Designing a minibinder against ribosome-binding factor A

The target is ribosome-binding factor A from Flavobacteriales: MKLITQRQKKIAGLIQKELALMVNNDLKLNGNTGLIVSISKVIVSVDISLAKVYISVYPSEKGIDFLSDMKENQFKLKHALSKKIKNQLRKTPELAFFIDDSLDYIEDIDSALKNPDNPIDRGISDSK

The starting binder is: QNLSSSGMSKEELRRELERFALRVFRKRIRNLREEYDEDDEDFEETFEFYIEEYKVMQERIDEILQ

Modelled complex:
Amino acid sequence: MKLITQRQKKIAGLIQKELALMVNNDLKLNGNTGLIVSISKVIVSVDISLAKVYISVYPSEKGIDFLSDMKENQFKLKHALSKKIKNQLRKTPELAFFIDDSLDYIEDIDSALKNPDNPIDRGISDSK
Amino acid sequence: QNLSSSGMSKEELRRELERFALRVFRKRIRNLREEYDEDDEDFEETFEFYIEEYKVMQERIDEILQ
Repeated sequence: MKLITQRQKKIAGLIQKELALMVNNDLKLNGNTGLIVSISKVIVSVDISLAKVYISVYPSEKGIDFLSDMKENQFKLKHALSKKIKNQLRKTPELAFFIDDSLDYIEDIDSALKNPDNPIDRGISDSK
Repeated sequence: QNLSSSGMSKEELRRELERFALRVFRKRIRNLREEYDEDDEDFEETFEFYIEEYKVMQERIDEILQ
């Protein structure tokens, strides 16, 4: 049985909010990077020892470089996070970072629904 | 002064940035409704945070396009 507890949800939401503020502030202070970054979701393990952090980056070709930057700074990020959440959590989970590519799938599905695949129609609808 | 040297017009870039921001926001709201009941106190607090995130993205878009 793999139920997510209310405690896991609360901690995941807390981490998502605090990391988003930290990343957003860092982007402002480091000048004109041209990036938009969002913390898409956080998934916390049952024993609260690990937090999987999924990020979305625009433009997407910059995502791998930004992810690498987060991984290089993960101990600094964990340390800063622990100071912000020490009232709610005695020990901060380990952070693991991943790219969230689900926004691309959503866009593709929307486009397909607007004009669904129809092999019979492709010869009829082009009266150009 | 503009971004035409990258092969994308300023209006095209704004559309791409706005599409990204809107898709992020819509996904946030979709997840929120799946995880919380609407009368949950955490629902309201989390919704307000996602509104703020969207506003910050709009500020970033303006900075990128200036």

All structures and effects on binding described here are computed predictions, not measurements.

The first design makes the binder replacements Phe20Arg + Arg30Thr + Phe49Gly. In helix 1, Phe20 lies against the target's Ile36, Ser56, Val57, Tyr58 and Leu103, and Arg30 grazes target Ile106; in helix 2, Phe49 rests on target Lys17. Predicted affinity falls sharply. No reliable bound arrangement emerges, plausibly because a charge enters a largely hydrophobic patch, though glycine could also weaken helix 2.

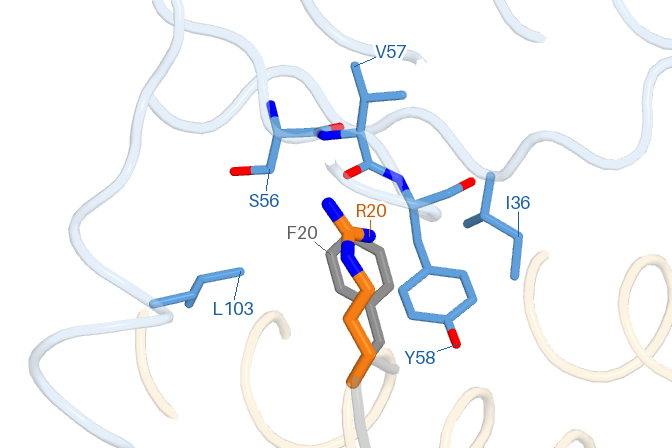
Phe20Arg laid onto the starting pose, with the old side chain gray, the new one orange, and target Ile36, Ser56, Val57, Tyr58 and Leu103 blue. Throughout, dashed lines are the polar contacts of just the one model drawn; the discussion ignores those that don't recur across predictions.

The starting binder remains the template, the best design so far, and receives Glu16Asp + Asn31Asp + Lys55Glu. Only Glu16, in helix 1, has a steady partner, target Tyr58. The set is predicted to be helpful and becomes the template. Asp16 keeps the packing and adds a hydrogen bond to Tyr58, while binder Lys27 loses one to target Ser102. The shorter acid may meet the tyrosine better, but its effect is not isolated.

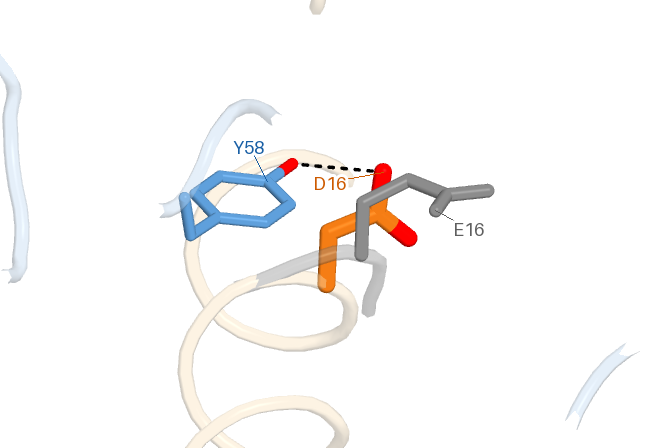
Glu16Asp beside target Tyr58.

In Arg19Asn + Phe49Ser + Glu63Trp, the main contact at stake is Phe49 against target Gln16 and Lys17; Arg19 has no steady partner, and Glu63 grazes target Lys28. Predicted affinity falls. The binder shifts, Ser49 loses contact, and Asn19 and Trp63 only brush the target. Serine is probably too small to cover the surface the ring did.

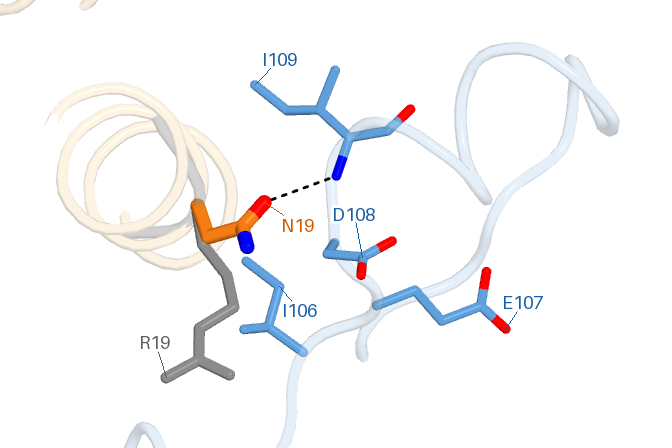
Arg19Asn near target Ile106, Glu107, Asp108 and Ile109, with the old binder laid onto the new pose.

Phe20Val + Arg28Thr + Tyr36Glu alters the ring in the hydrophobic patch, a loop tyrosine grazing target Lys9, and helix 1's Arg28, which hydrogen-bonds to target Ser38 and the backbone of Ile39 and Ser40. This is predicted to be very harmful. The binder cannot be placed with confidence. Valine and threonine likely fall short of the old partners, and both suit helices poorly.

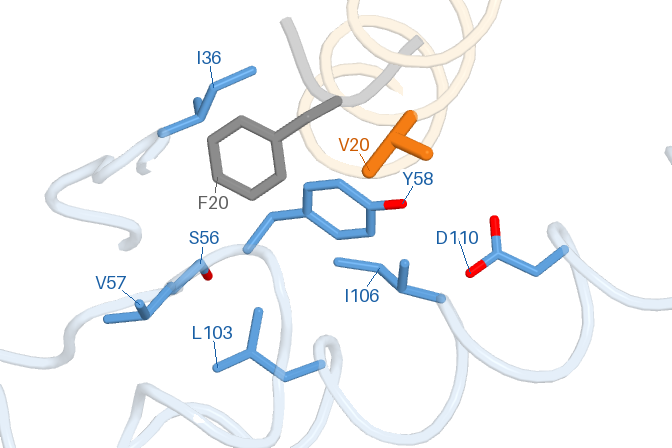
Phe20Val among target Ile36, Ser56, Val57, Tyr58 and Leu103.

Arg23Leu + Ile61Leu + Ile64His involves both helices. Arg23 leans on target Ile106, while both isoleucines cover target Ile36 and Ile64 also meets target Gly34. Modelled affinity falls steeply. With no dependable complex the cause is uncertain, though polar histidine may fit badly against Ile36, and Leu23 gives up a positive charge near the target's acidic helix.

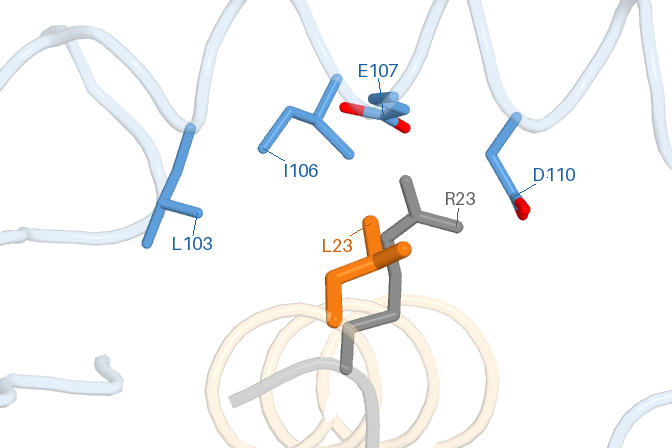
Arg23Leu near target Leu103, Ile106, Glu107 and Asp110.

Phe20Ile + Arg28Asn + Tyr50Ile again changes the ring on the hydrophobic patch and the arginine bonded to the target's Ser38 strand, along with a tyrosine skimming target Gln16. The predicted harm is large, and no convincing placement is found. Hydrophobicity alone may not substitute for a flat ring, but the loss of Arg28 confounds that reading.

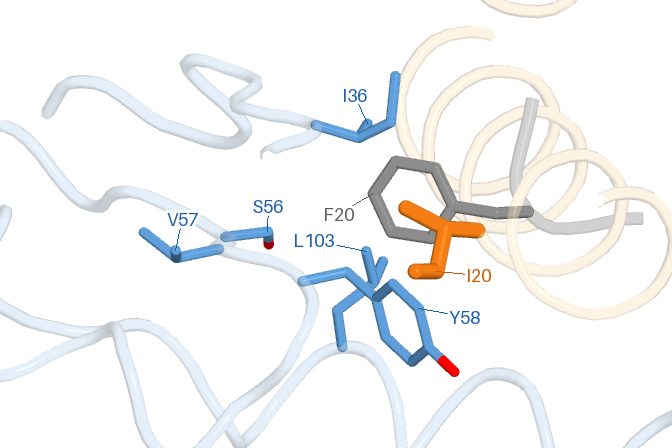
Phe20Ile among target Ile36, Ser56, Val57, Tyr58 and Leu103.

Glu53His is a single replacement in helix 2, where the glutamate hydrogen-bonds to target Ser38. It is predicted to be harmful. His53 settles against target Ala20 and Ser38 without that bond, and the binder moves, its Glu35 gaining a salt bridge to target Lys41. The new contacts apparently do not repay the lost bond.

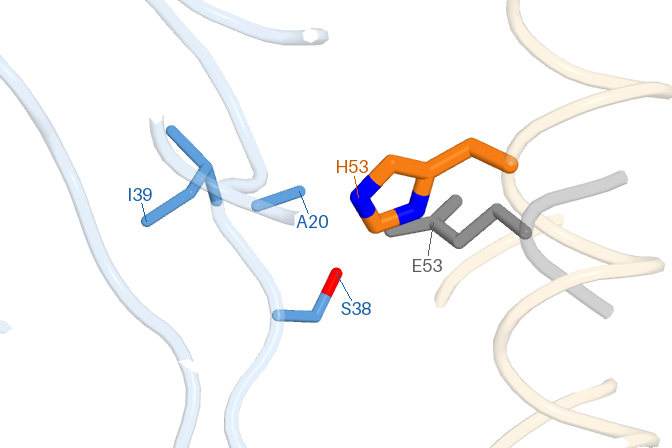
Glu53His beside target Ala20, Ser38 and Ile39.

Next comes Glu35Asp + Phe49Trp + Glu53Lys. Glu35 touches target Lys9, Phe49 covers target Gln16 and Lys17, and Glu53 bonds to target Ser38. Computed affinity falls. Asp35 pairs with target Lys41 and Trp49 extends to target Ala20, but Lys53 finds no partner. In the shifted binder, Arg28 also loses its bond to Ser38 and Phe20 leaves target Leu103, losses that may outweigh the new salt bridges.

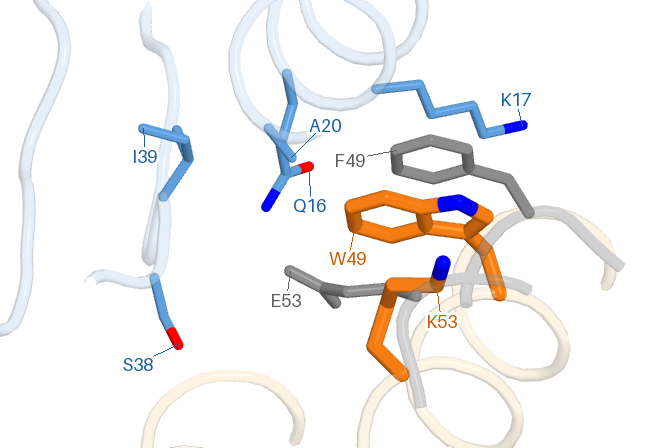
Phe49Trp + Glu53Lys with target Gln16, Lys17, Ala20, Ser38 and Ile39.

Asp16Ile + Arg28Leu + Met57Leu changes the hydrogen-bond partners of target Tyr58 and the Ser38 strand, plus a helix 2 methionine lying on target Ile36 and Ser38. The prediction is that this is harmful. The new side chains touch Tyr58, Ser40 and Ser38 of the target, respectively, in a shifted complex. The lost hydrogen bonds, or the reduced cover on Ile36, could be responsible.

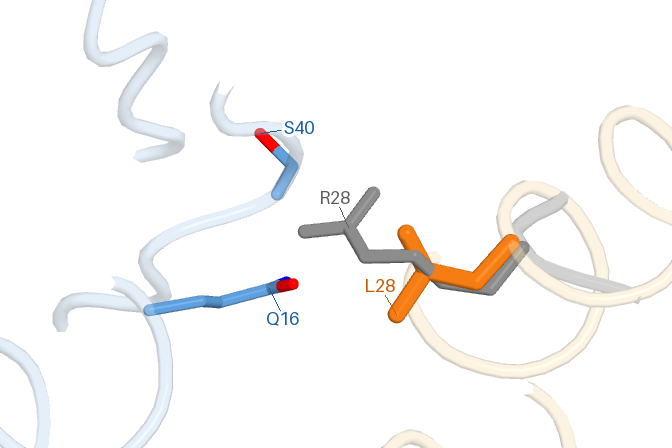
Arg28Leu near target Gln16 and Ser40, with the old binder laid onto the new pose.

Arg60Gln acts alone, late in helix 2, where the arginine hydrogen-bonds to target Thr33 and the backbone of Leu35. Predicted affinity rises, and this design becomes the template. The binder repositions, with Gln60 bonding to target Asn24 and lying against target Ile36. A shorter, neutral side chain seems to let the helix seat better.

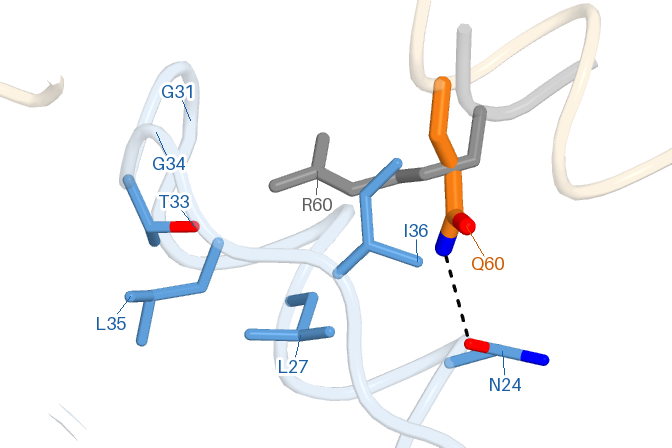
Arg60Gln with target Asn24, Thr33, Leu35 and Ile36.

In Glu35Val + Asp42Tyr + Ile61Val, the outgoing residues provide a backbone hydrogen bond to target Lys9, a light touch on target Lys10 and packing against target Ile36. A large fall in affinity is predicted. The binder shifts, all three new residues merely skim the target, and binder Arg19 loses a salt bridge to target Glu107. Removing two acids near a lysine-rich helix may contribute.

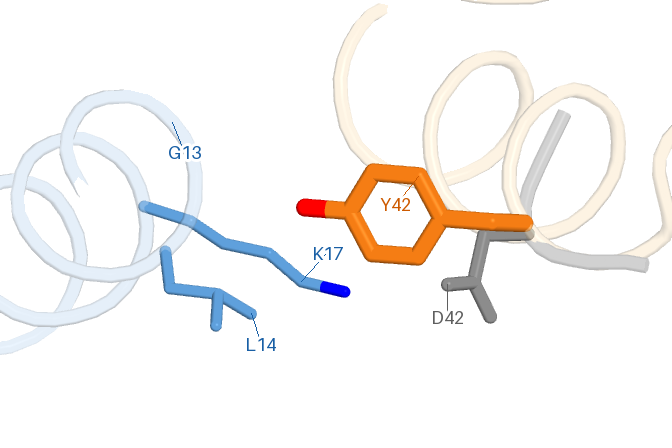
Asp42Tyr near target Gly13, Leu14 and Lys17, with the old binder laid onto the new pose.

Asp16Glu + Leu17Lys + Ile61Val centres on target Tyr58 and Ile36: Asp16 bonds to the first, Ile61 rests on the second, and Leu17 touches both. The combination is predicted to be very harmful. Glu16 loses the hydrogen bond, Val61 hardly reaches Ile36, and neighbouring contacts loosen. Lys17 retains both partners, but probably pays for bringing charge onto a nonpolar surface.

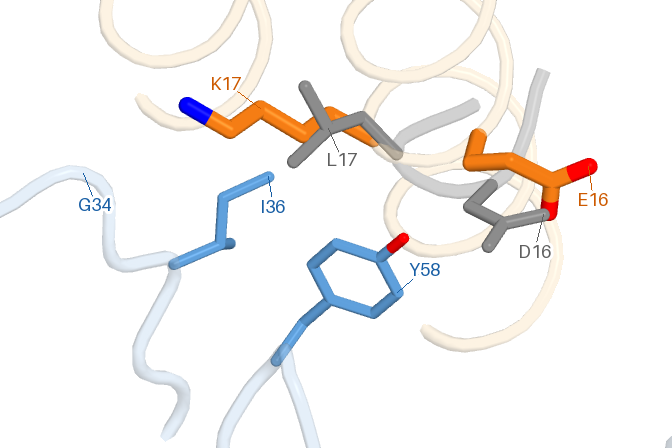
Asp16Glu + Leu17Lys with target Gly34, Ile36 and Tyr58.

Glu35Asp + Tyr54Arg + Ile61Met changes the glutamate whose backbone bonds to target Lys9, a tyrosine with no steady contact, and the isoleucine on target Ile36. Modelled affinity rises, and all three replacements enter the template. Asp35 and Met61 touch the target only lightly, Arg54 has no partner, and binder Leu17 leaves Ile36. These contacts do not explain the gain.

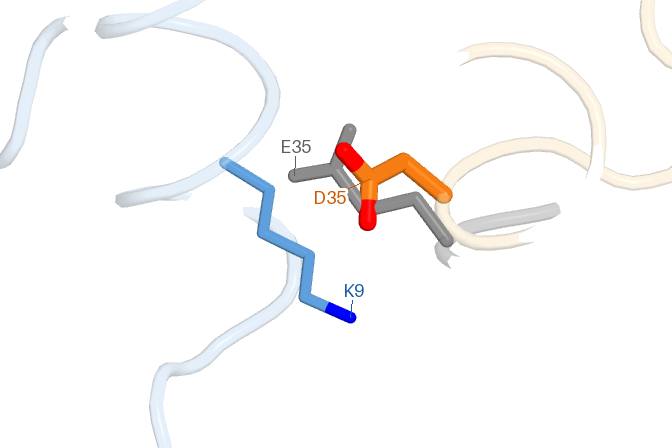
Glu35Asp near target Lys9.

Ser9Thr + Arg28Met + Thr46Gln replaces a loop serine without a partner, the arginine bonded to target Ser38 and Ile39, and a helix 2 threonine bonded to target Lys17. It is predicted to be harmless, with affinity about level, so the template stays. Met28 only brushes the strand, but Gln46 bonds to target Gln16 and binder Asp40 pairs with target Lys9. Gains may offset losses, and Arg28 appears dispensable in this setting.

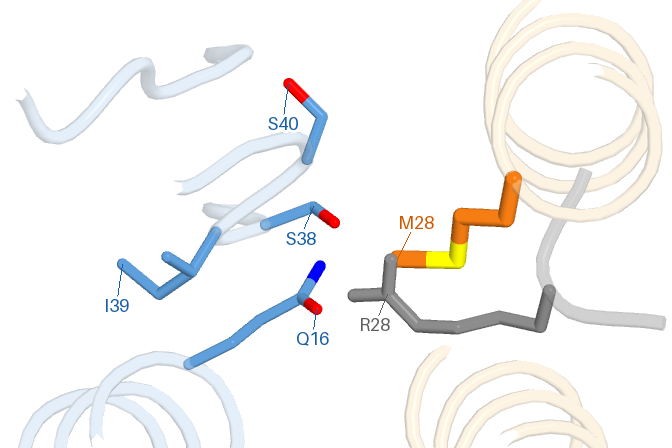
Arg28Met with target Gln16, Ser38, Ile39 and Ser40.

Gln60Arg restores the original residue where glutamine bonds to target Asn24 and touches target Ile36. Predicted affinity falls a long way. Arg60 returns to the backbone of target Leu35, the binder shifts, and its Thr46 parts from target Lys17. Position 60 thus seems to influence how the rest of helix 2 sits.

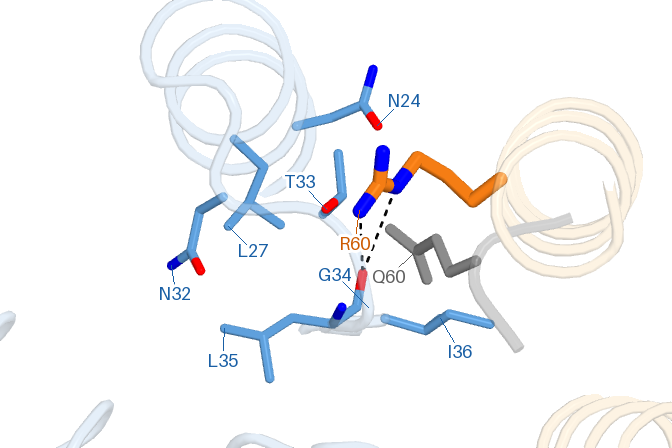
Gln60Arg with target Asn24, Thr33, Leu35 and Ile36.

Ile29Val + Tyr36Phe + Gln60Arg exchanges that same glutamine, an isoleucine with no steady contact, and a loop tyrosine grazing target Lys10 and Gly13. Severe harm is predicted. Phe36 meets target Lys9 and binder Glu53 bonds to target Ser38, but Arg60 again takes the Leu35 backbone and Thr46 again loses Lys17. The repeated pattern points to the arginine.

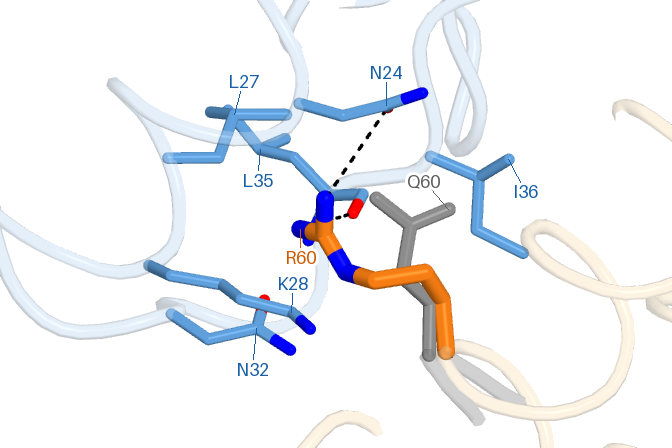
Gln60Arg with target Asn24, Leu27, Leu35 and Ile36.

The best design overall carries Glu16Asp + Asn31Asp + Glu35Asp + Tyr54Arg + Lys55Glu + Arg60Gln + Ile61Met. It is predicted to bind far better than the start, through a confidently modelled interface: QNLSSSGMSKEELRRDLERFALRVFRKRIRDLREDYDEDDEDFEETFEFYIEEREVMQEQMDEILQ

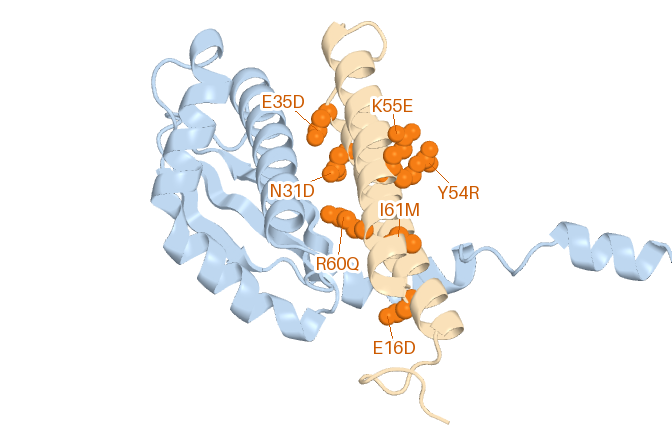
The final complex, with the target pale blue, the binder pale orange and side chains that differ from the start as orange spheres.

The predictions favor nonpolar cover for the target's Ile36, Tyr58 and Leu103, supplied by binder Phe20 with Leu17, Met57 and Ile64. Every design lacking the Phe20 ring loses a reliable pose, although each carries other replacements too. The clearest preference is for glutamine over arginine at binder position 60, reaching target Asn24. Methionine at 61 and aspartate at 16, the latter bonded to Tyr58, are favored only as parts of combinations.

Around this core, binder Phe49 and Thr46 hold target Lys17, binder Arg23 pairs with target Glu107 and Asp110, and binder Asp40 and Asp42 pair with target Lys10. Binder Arg28 bonds to the Ser38 strand, though methionine is tolerated there in one combination. On the binder, the predictions argue against arginine at 60 and histidine at 53 and, less directly, against positive charge at 17, 20 or 53, small residues at 49, valine at 61, and removing the acids that face the target's lysines.